# Single swaps in a helical minibinder against a Streptomyces termitum SH3b protein

Target, an SH3b domain-containing protein from Streptomyces termitum (possibly a single domain of it): MAVKYYPVAPGYRLNVRSGPGTHYPVVRVLAEGATVPVHCQKPGEWVTGPYGTSCVWDSIGAGQYVSDSYVRTGSDGYVAPRCA

Starting design, a 94-residue minibinder: MSPSEFLEDVLEVVEKEKNMSARFLRNMVDSLERYVKKNVGSSEEFSRAVKEYRSLIERLEKKGDANSPASKKELHRRMRELFKLGLRLAKEKE

Predicted structure:
Amino acid sequence: MAVKYYPVAPGYRLNVRSGPGTHYPVVRVLAEGATVPVHCQKPGEWVTGPYGTSCVWDSIGAGQYVSDSYVRTGSDGYVAPRCA
Amino acid sequence: MSPSEFLEDVLEVVEKEKNMSARFLRNMVDSLERYVKKNVGSSEEFSRAVKEYRSLIERLEKKGDANSPASKKELHRRMRELFKLGLRLAKEKE
Repeated sequence: MAVKYYPVAPGYRLNVRSGPGTHYPVVRVLAEGATVPVHCQKPGEWVTGPYGTSCVWDSIGAGQYVSDSYVRTGSDGYVAPRCA
Repeated sequence: MSPSEFLEDVLEVVEKEKNMSARFLRNMVDSLERYVKKNVGSSEEFSRAVKEYRSLIERLEKKGDANSPASKKELHRRMRELFKLGLRLAKEKE
């Protein structure tokens, strides 16, 4: 049940949002070279990023979500538990 | 988490998001095809359905009609059918 860290796609800054969609407020921005803890994953808005088009969003902390399409998990599906 | 459980989650989102451009739908098909091949396995039925879907997008784009409301509705309906087919195939393997 250890939380795994994954890198954000090289060369990208990444918006962290309060929910799983681009209509939720940006709460902070990750600098290039960031790695993120993926605590759980859930579906939300479809986003196209460097790793493809996906509706998967990663919870990286309380009230903090990033689109999985910018996170190098090596998988198109879930790599962490489904968020409750 | 099984492929069918993942595809059920994604299908719920597909059913709710109905106003998508042809370009975005093409990208979604690419992601679905990649997922199914890796996590469910090869299927002639699925490959043929994906090819037919891409052909429909291509024909509508050539007519300049791919983003009309009627075309978006039909493309969305067929996208739902593709995800349902992927889901059925996943359940059959499980």

The site was made up mostly of target loops, together with the strand residues Pro43 and Val56. At one end lay the target's Trp46, Thr53 and Cys55. At the other lay the run from Asp76 through Gly77 to Tyr78, with Arg82 nearby. The binder covered this surface mainly with helices 1 and 2, with additional contacts from its N-terminus, the loop between those helices, and helix 4.

All structures were computed, and every effect on binding was inferred from a structure prediction model's assessment of the interface, not measured. Each mutant carried one swap and was compared with the parent sequence, meaning the best design up to that point. Swaps are always named by binder position.

## Helix 2 at Asp76 and Thr53

Arg34Met weakened predicted binding. In the parent sequence, this helix 2 arginine lay against the target's Asp76 and formed a salt bridge with it. Methionine is long and flexible enough to have kept the packing, but it has no charge to offer a carboxylate. Farther away, the binder's Val14 came off the target's Trp46, and its Phe24 came off the target's Thr53. The missing ion pair was the likeliest cause, perhaps compounded by a small shift in how the binder sat.

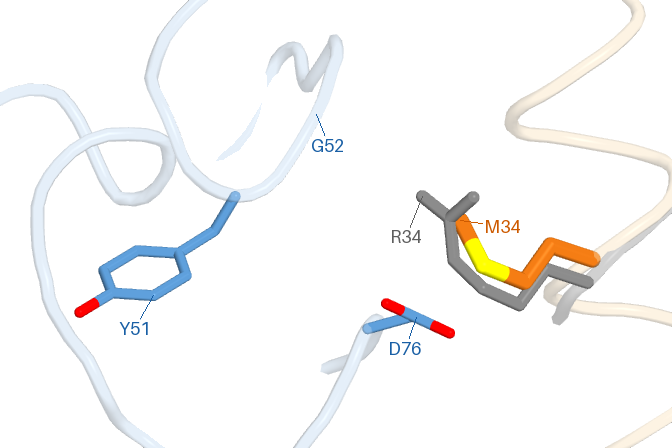
Arg34Met near the target's Tyr51, Gly52 and Asp76, with the old side chain in gray, the new one in orange and target residues in blue. Dashes in these pictures mark polar contacts in a single prediction; the text follows the consensus of the predictions, so the two can differ.

The Asn27Arg mutant was expected to be a stronger binder, and it became the parent sequence. Position 27 lay about two turns earlier on helix 2, where asparagine and arginine both packed against the target's Thr53. With the same partner before and after, the contacts did not explain the gain. One possibility was that arginine's longer aliphatic stem covered the threonine better while leaving its charged tip in water.

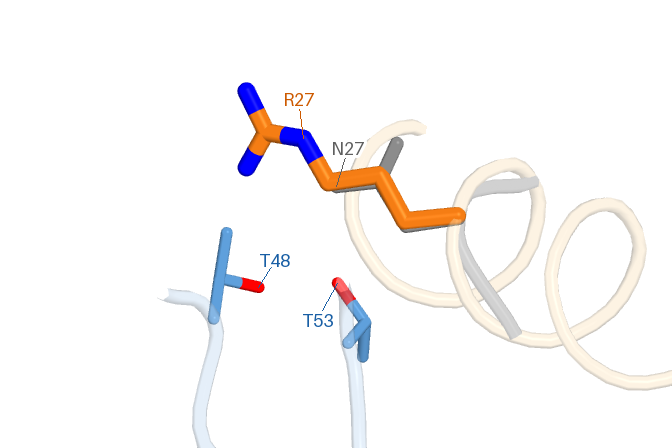
Asn27Arg beside the target's Thr48 and Thr53.

## The loop after helix 1

With Glu17Asp, predicted binding was weaker. The binder's Glu17 sat in the loop joining helices 1 and 2 and only grazed the target's Gly44, Glu45 and Trp46. Aspartate made no consistent contact with the target at all. Because the swap kept the negative charge and removed one methylene group, reach seemed to be what mattered here, although the contacts lost were faint ones.

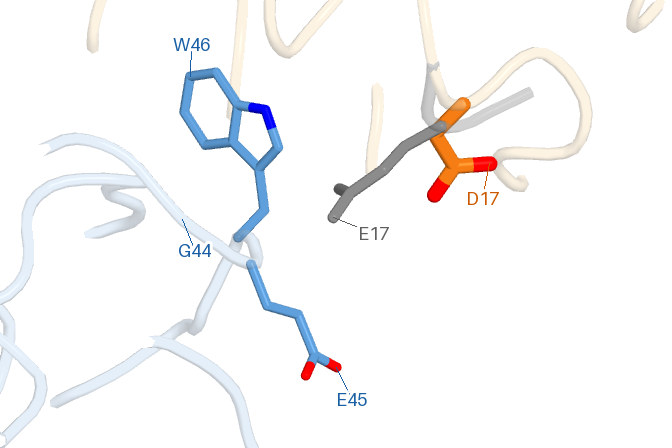
Glu17Asp near the target's Gly44, Glu45 and Trp46.

## Aromatic side chains around Gly77

Tyr35His gave much weaker predicted binding. The helix 2 tyrosine had rested on the target's Asp76 and Gly77, whereas histidine held no stable contact. Glycine has no side chain, so it leaves a flat stretch of backbone that a broad aromatic ring can cover, and the smaller, more polar imidazole was probably a poor substitute. The change also reached the other end of the site, where the binder's Val14 and Met20 lost the target's Trp46 and its Phe24 lost the target's Thr53.

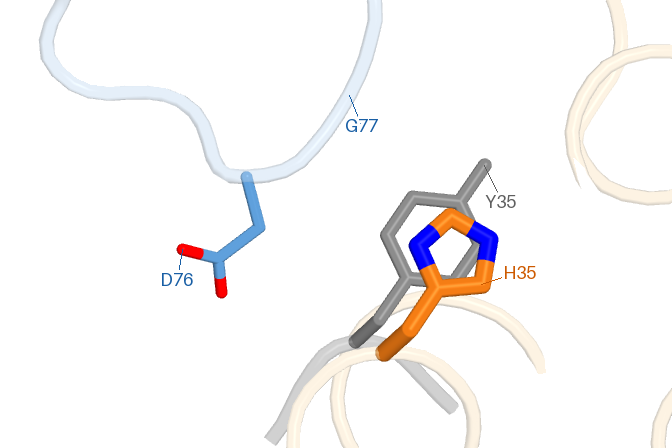
Tyr35His next to the target's Asp76 and Gly77.

Phe6Arg was also expected to be a far weaker binder. From helix 1, the phenylalanine had packed against the target's Val56, Gly77 and Tyr78, a largely nonpolar patch well suited to a phenyl ring. The arginine mutant could not be placed on the target with confidence, so its contacts could not be interpreted. Presumably a flexible, charged side chain could not replace the ring on a surface that would shield it from water.

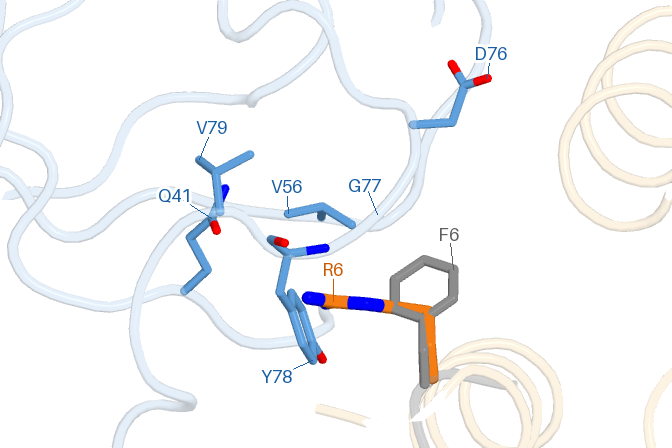
Phe6Arg, with the mutant superimposed on the parent's pose, among the target's Val56, Asp76, Gly77 and Tyr78.

## Packing around Trp46

Predicted binding fell with Phe83Val. This phenylalanine reached from helix 4 to the target's Trp46, and the much shorter valine no longer engaged the target. The binder's Val13 picked up a contact with Trp46, but its Val10 lost the target's Cys55 and its Arg27 lost the target's Thr53. The large ring therefore appeared to complete the nonpolar enclosure around the indole, and it may also have supported the neighboring helices.

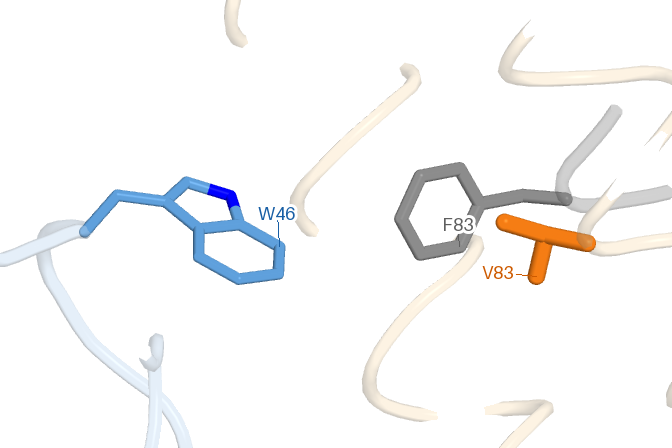
Phe83Val and the target's Trp46.

The Val13Met mutant was expected to be a weaker binder. Valine at this helix 1 position had packed on the target's Pro43 and Cys55. Methionine kept those partners and added the target's Gly44 and Trp46, while its backbone formed a hydrogen bond to Trp46. The binder's Glu17 also settled onto the tryptophan. Against these gains, the binder's Arg27 left the target's Thr53 and its Phe83 left Trp46. The longer side chain may have won its local contacts by pushing other parts of the binder out of place.

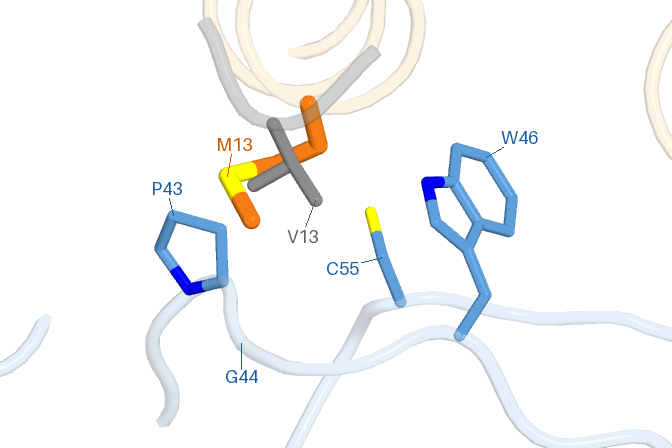
Val13Met among the target's Pro43, Gly44, Trp46 and Cys55.

## Helix 2 and the Asp76 loop

For Arg34Leu, predicted binding was much weaker. Where arginine had both packed against the target's Asp76 and paired with its charge, leucine merely brushed it. The binder's adjacent Tyr35 also lost its contact with the target's Gly77. Both nonpolar replacements at position 34 thus gave up the salt bridge. Leucine, which is shorter than methionine and branched, gave up most of the packing as well, which could account for its larger penalty.

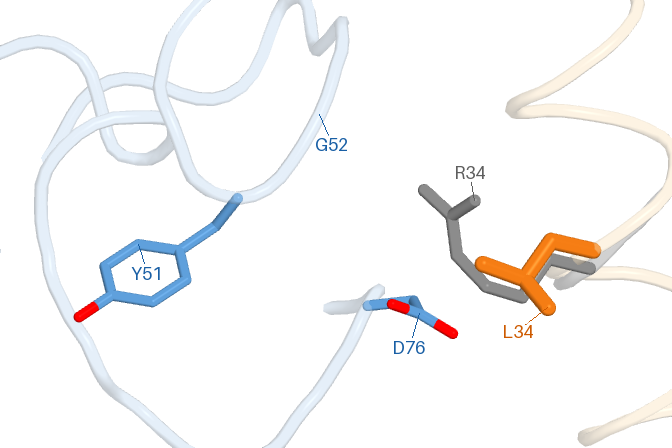
Arg34Leu near the target's Tyr51, Gly52 and Asp76.

## The target-facing side of helix 1

Phe6Ser sharply weakened predicted binding. The binder was modelled in a different pose, in which the serine hydrogen-bonded to the target's Trp46, in place of the phenylalanine's packing on the target's Val56, Gly77 and Tyr78. That bond belonged to another arrangement of the two proteins and was not an addition to the original interface. As with arginine at this position, the result suggested that the ring helped fix where helix 1 lay.

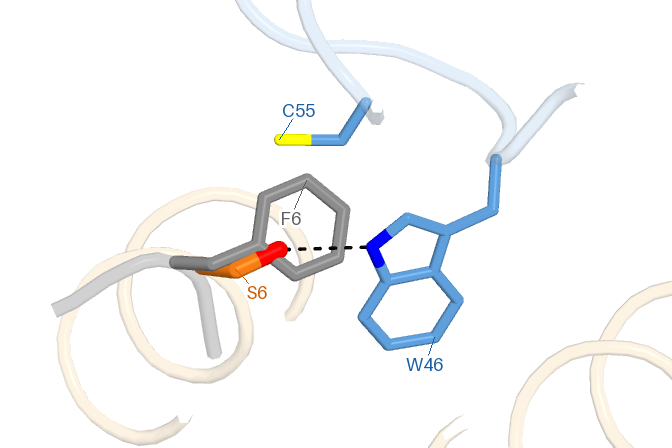
Phe6Ser, with the parent binder superimposed on the mutant's pose, near the target's Trp46 and Cys55.

Val13Ala strengthened predicted binding and was carried forward with Asn27Arg in the new parent sequence. Alanine gave up valine's contact with the target's Pro43, kept Cys55, and gained both packing on Trp46 and a backbone hydrogen bond to it. The binder's Glu17 came to rest on Trp46, while its Met20 moved off.

Methionine at position 13 had produced the same hydrogen bond and the same Glu17 contact, so these alone could not explain the improvement. Alanine, however, gained them without dislodging the binder's Arg27 or Phe83. A plausible reading was that a methyl group let helix 1 approach the tryptophan without crowding. Alanine also favors helices more than the β-branched valine does.

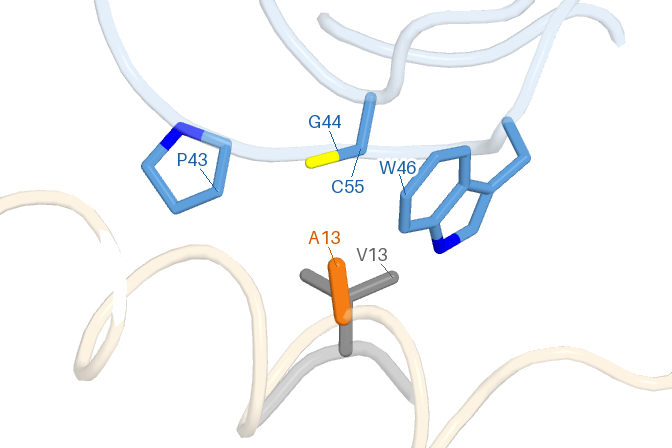
Val13Ala among the target's Pro43, Gly44, Trp46 and Cys55.

Asp9Gly was expected to be a weaker binder than this parent sequence. One helical turn before position 13, the aspartate had packed on the target's Pro43, hydrogen-bonded to Tyr78 and formed a salt bridge with Arg82. Glycine retained only glancing contact with Pro43 and Arg82. Removal of the carboxylate probably accounted for the loss, and glycine's flexibility may have loosened the helix too.

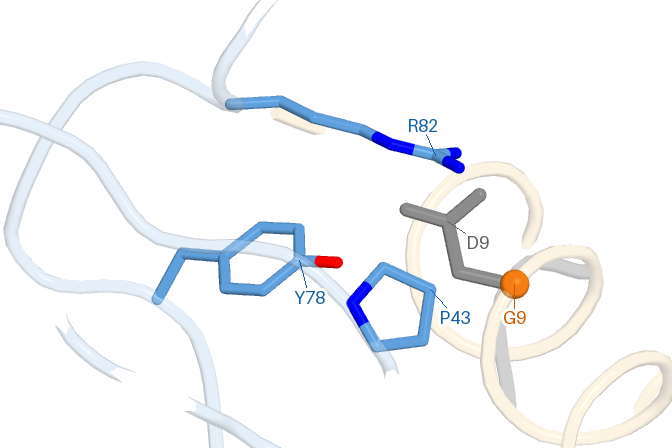
Asp9Gly facing the target's Pro43, Tyr78 and Arg82.

## The rim of the interface

Glu17Gln left predicted binding about the same, and the parent sequence was retained. Glutamate and glutamine both lay against the target's Trp46 from the binder's loop. The two are nearly equal in length but differ in charge. Together with the earlier aspartate mutant, which had a different parent, this suggested that position 17 needed the length of its side chain more than the negative charge.

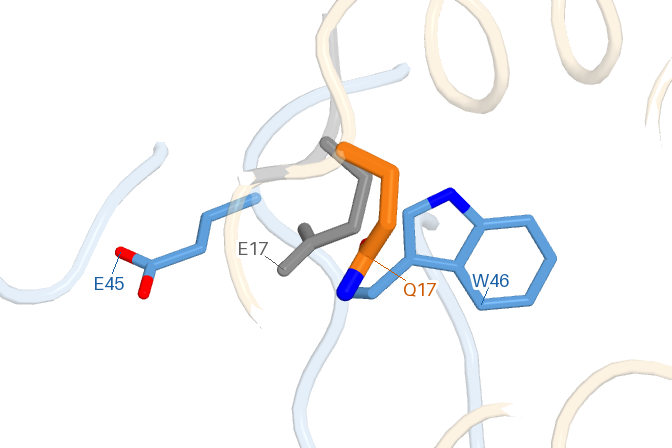
Glu17Gln beside the target's Glu45 and Trp46.

Lys38Arg likewise made no appreciable difference to predicted binding and was not kept. The helix 2 lysine had hydrogen-bonded to the backbone of the target's Gly74 in the starting design, but in the parent sequence it only skimmed that residue. Arginine formed a salt bridge with the target's Asp76. Since the binder's Arg34 already paired with that carboxylate, a further positive partner may have had little to add.

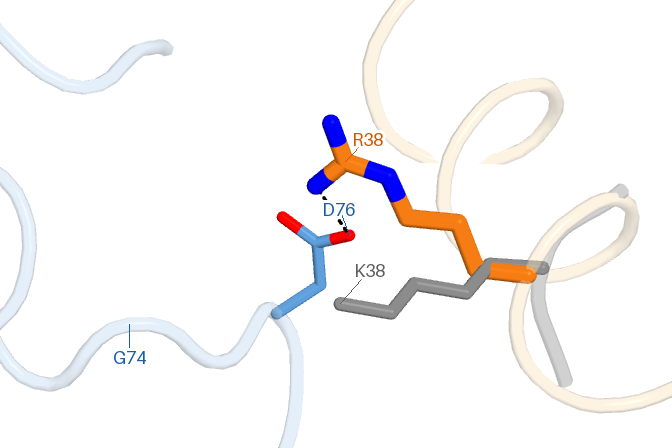
Lys38Arg near the target's Gly74 and Asp76.

## The Val56 and Tyr78 patch

Predicted binding dropped steeply with Phe6Leu. Leucine still packed on the target's Gly77 and Tyr78 but did not reach Val56 as phenylalanine had. New packing between the binder's Asp9 and the target's Arg82 did not compensate. This swap preserved nonpolar character, unlike the arginine and serine swaps, so hydrophobicity alone seemed insufficient. The size and flat shape of the ring were probably needed to span the patch.

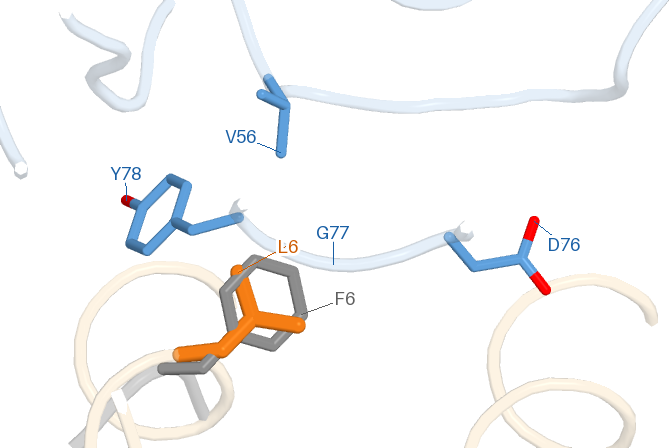
Phe6Leu among the target's Val56, Asp76, Gly77 and Tyr78.

## The early part of helix 2

Arg23Lys was expected to bind about as strongly as the parent sequence, which stayed in place. Neither side chain at this helix 2 position made lasting contact with the target. Little effect was consistent with an exchange of one long, positive residue for another outside the interface.

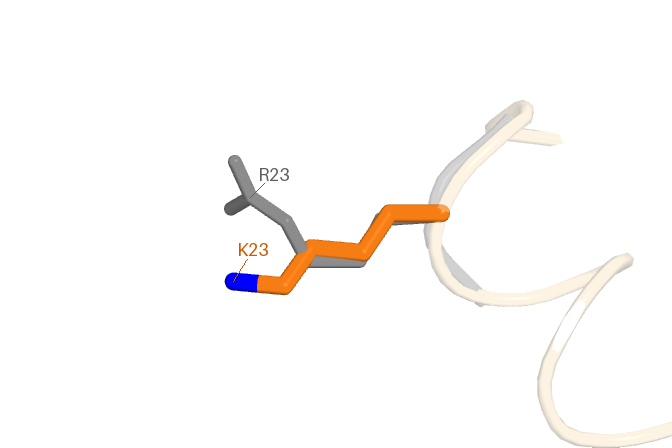
Arg23Lys, with no target residue close enough to be drawn.

## Helix 1 opposite Tyr78 and Arg82

Asp9Val made predicted binding much weaker. No reliable pose emerged for the mutant, so there were no new contacts to compare with those of aspartate. Valine can neither hydrogen-bond to the target's Tyr78 through its side chain nor pair with Arg82, and it may have placed a branched hydrocarbon where those polar groups needed a partner.

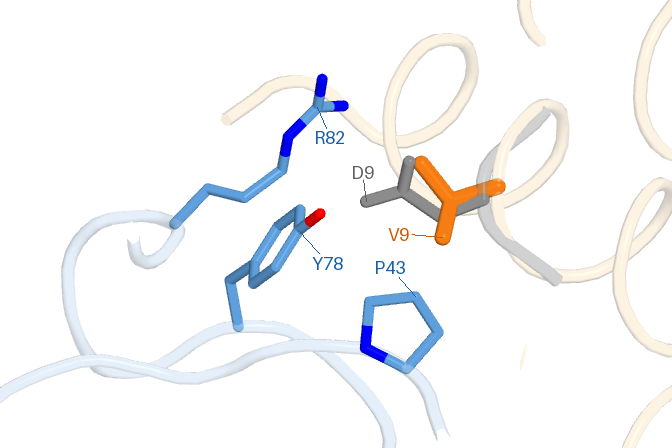
Asp9Val with the target's Pro43, Tyr78 and Arg82.

The Asp9Asn mutant was expected to be a much weaker binder as well. Asparagine packed on the target's Pro43 and Arg82 and hydrogen-bonded to the arginine, but the salt bridge and the hydrogen bond to Tyr78 were gone. On helix 2, the binder's Arg34 also stopped packing against the target's Asp76. Because asparagine is almost the same shape as aspartate, the comparison pointed to the charged carboxylate as the important feature. The contacts did not make clear why it fared worse than glycine.

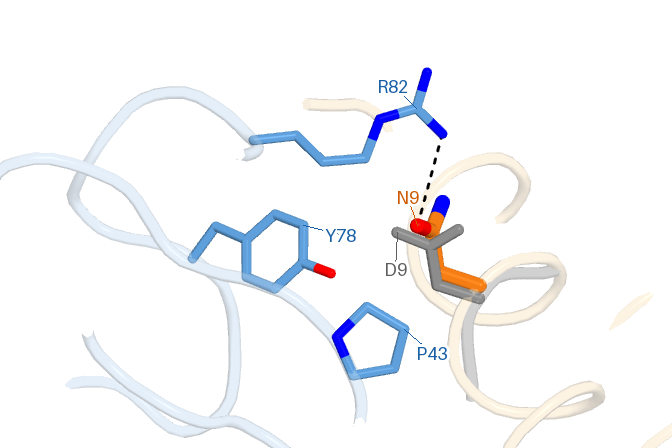
Asp9Asn with the target's Pro43, Tyr78 and Arg82.

With Asp9Trp, predicted binding was again far weaker, and the binder's position on the target was too uncertain to read. Tryptophan removed the carboxylate that had linked the target's Tyr78 and Arg82, and it probably needed more room than was available beside Pro43. Every replacement tried at this position, whether small, polar or bulky, lacked the negative charge and lowered predicted binding.

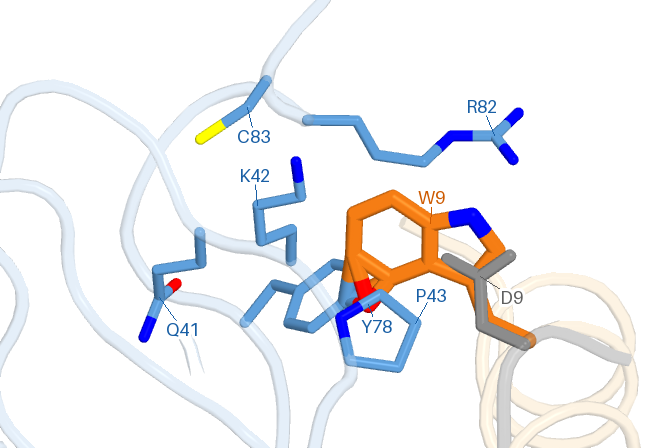
Asp9Trp amid the target's Gln41, Lys42, Pro43, Tyr78, Arg82 and Cys83.

## Helix 2 between Trp46 and Thr53

Phe24Trp led to much weaker predicted binding. Like the phenylalanine, tryptophan packed on the target's Trp46 and Thr53, and it added a hydrogen bond to Thr48. The binder's Met20 regained Trp46 and its Asp9 packed against the target's Arg82, but its Phe83 lost Trp46. The larger ring may have crowded the cluster around the target's tryptophan. The Phe83 contact had also disappeared in the Phe83Val and Val13Met mutants, although the contacts did not explain the greater size of this penalty.

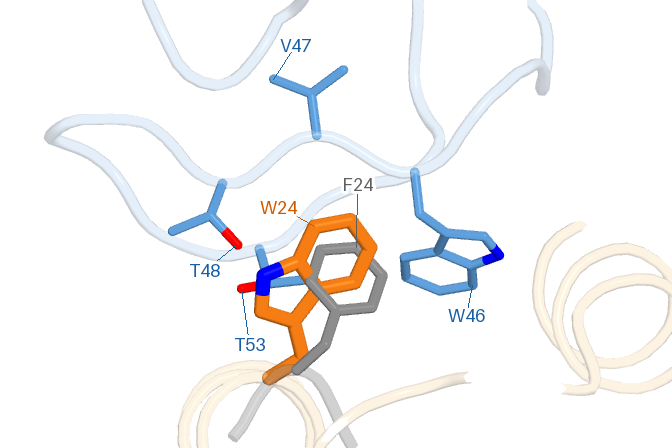
Phe24Trp beside the target's Trp46, Val47, Thr48 and Thr53.

## The resulting design

The best design overall carried Val13Ala and Asn27Arg and was expected to be a stronger binder than the starting design. Its interface was predicted with confidence, and in it the binder's Arg27 packed on the target's Thr48 as well as Thr53.

Final sequence: MSPSEFLEDVLEAVEKEKNMSARFLRRMVDSLERYVKKNVGSSEEFSRAVKEYRSLIERLEKKGDANSPASKKELHRRMRELFKLGLRLAKEKE

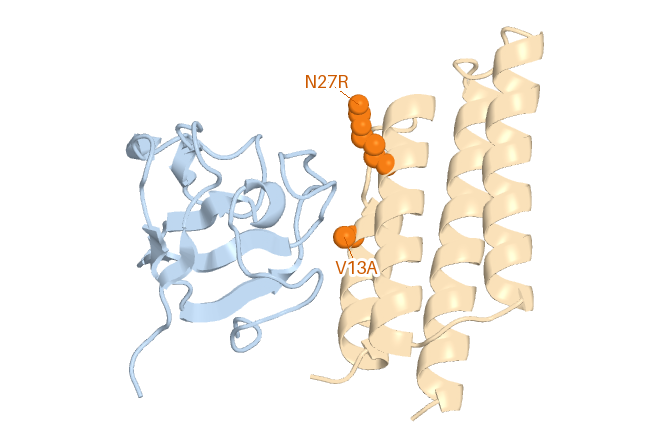
The whole final complex, with the target in pale blue, the binder in pale orange and the side chains that differ from the start as orange spheres.

## What the target asked of a binder

Around the target's Val56, Gly77 and Tyr78, the predictions favored broad aromatic rings: phenylalanine at binder position 6 across the whole patch, and tyrosine at 35 over Gly77 and Asp76. They also favored matched charges, with aspartate at 9 facing the target's Tyr78 and Arg82, and arginine at 34 facing its Asp76. Every swap tried at these positions weakened predicted binding, even ones as conservative as Phe6Leu and Asp9Asn.

Around the target's Trp46, the predictions favored a close but uncrowded enclosure, with alanine at binder position 13, phenylalanines at 24 and 83, and a side chain as long as glutamate or glutamine at 17. Arginine was preferred to asparagine at 27, over the target's Thr53. The binder's Met1, Val10, Val14, Met28 and Ser31 also contacted the target but were not varied, and positions 23 and 38 tolerated an exchange between lysine and arginine.

The changes to avoid, on these predictions, were shrinking the rings at 6, 35 or 83, removing the charges at 9 or 34, shortening 17, and adding bulk at 13 or 24. Extra contacts or hydrogen bonds did not improve predicted binding when they came with the loss of packing such as that of the binder's Phe83 on the target's Trp46.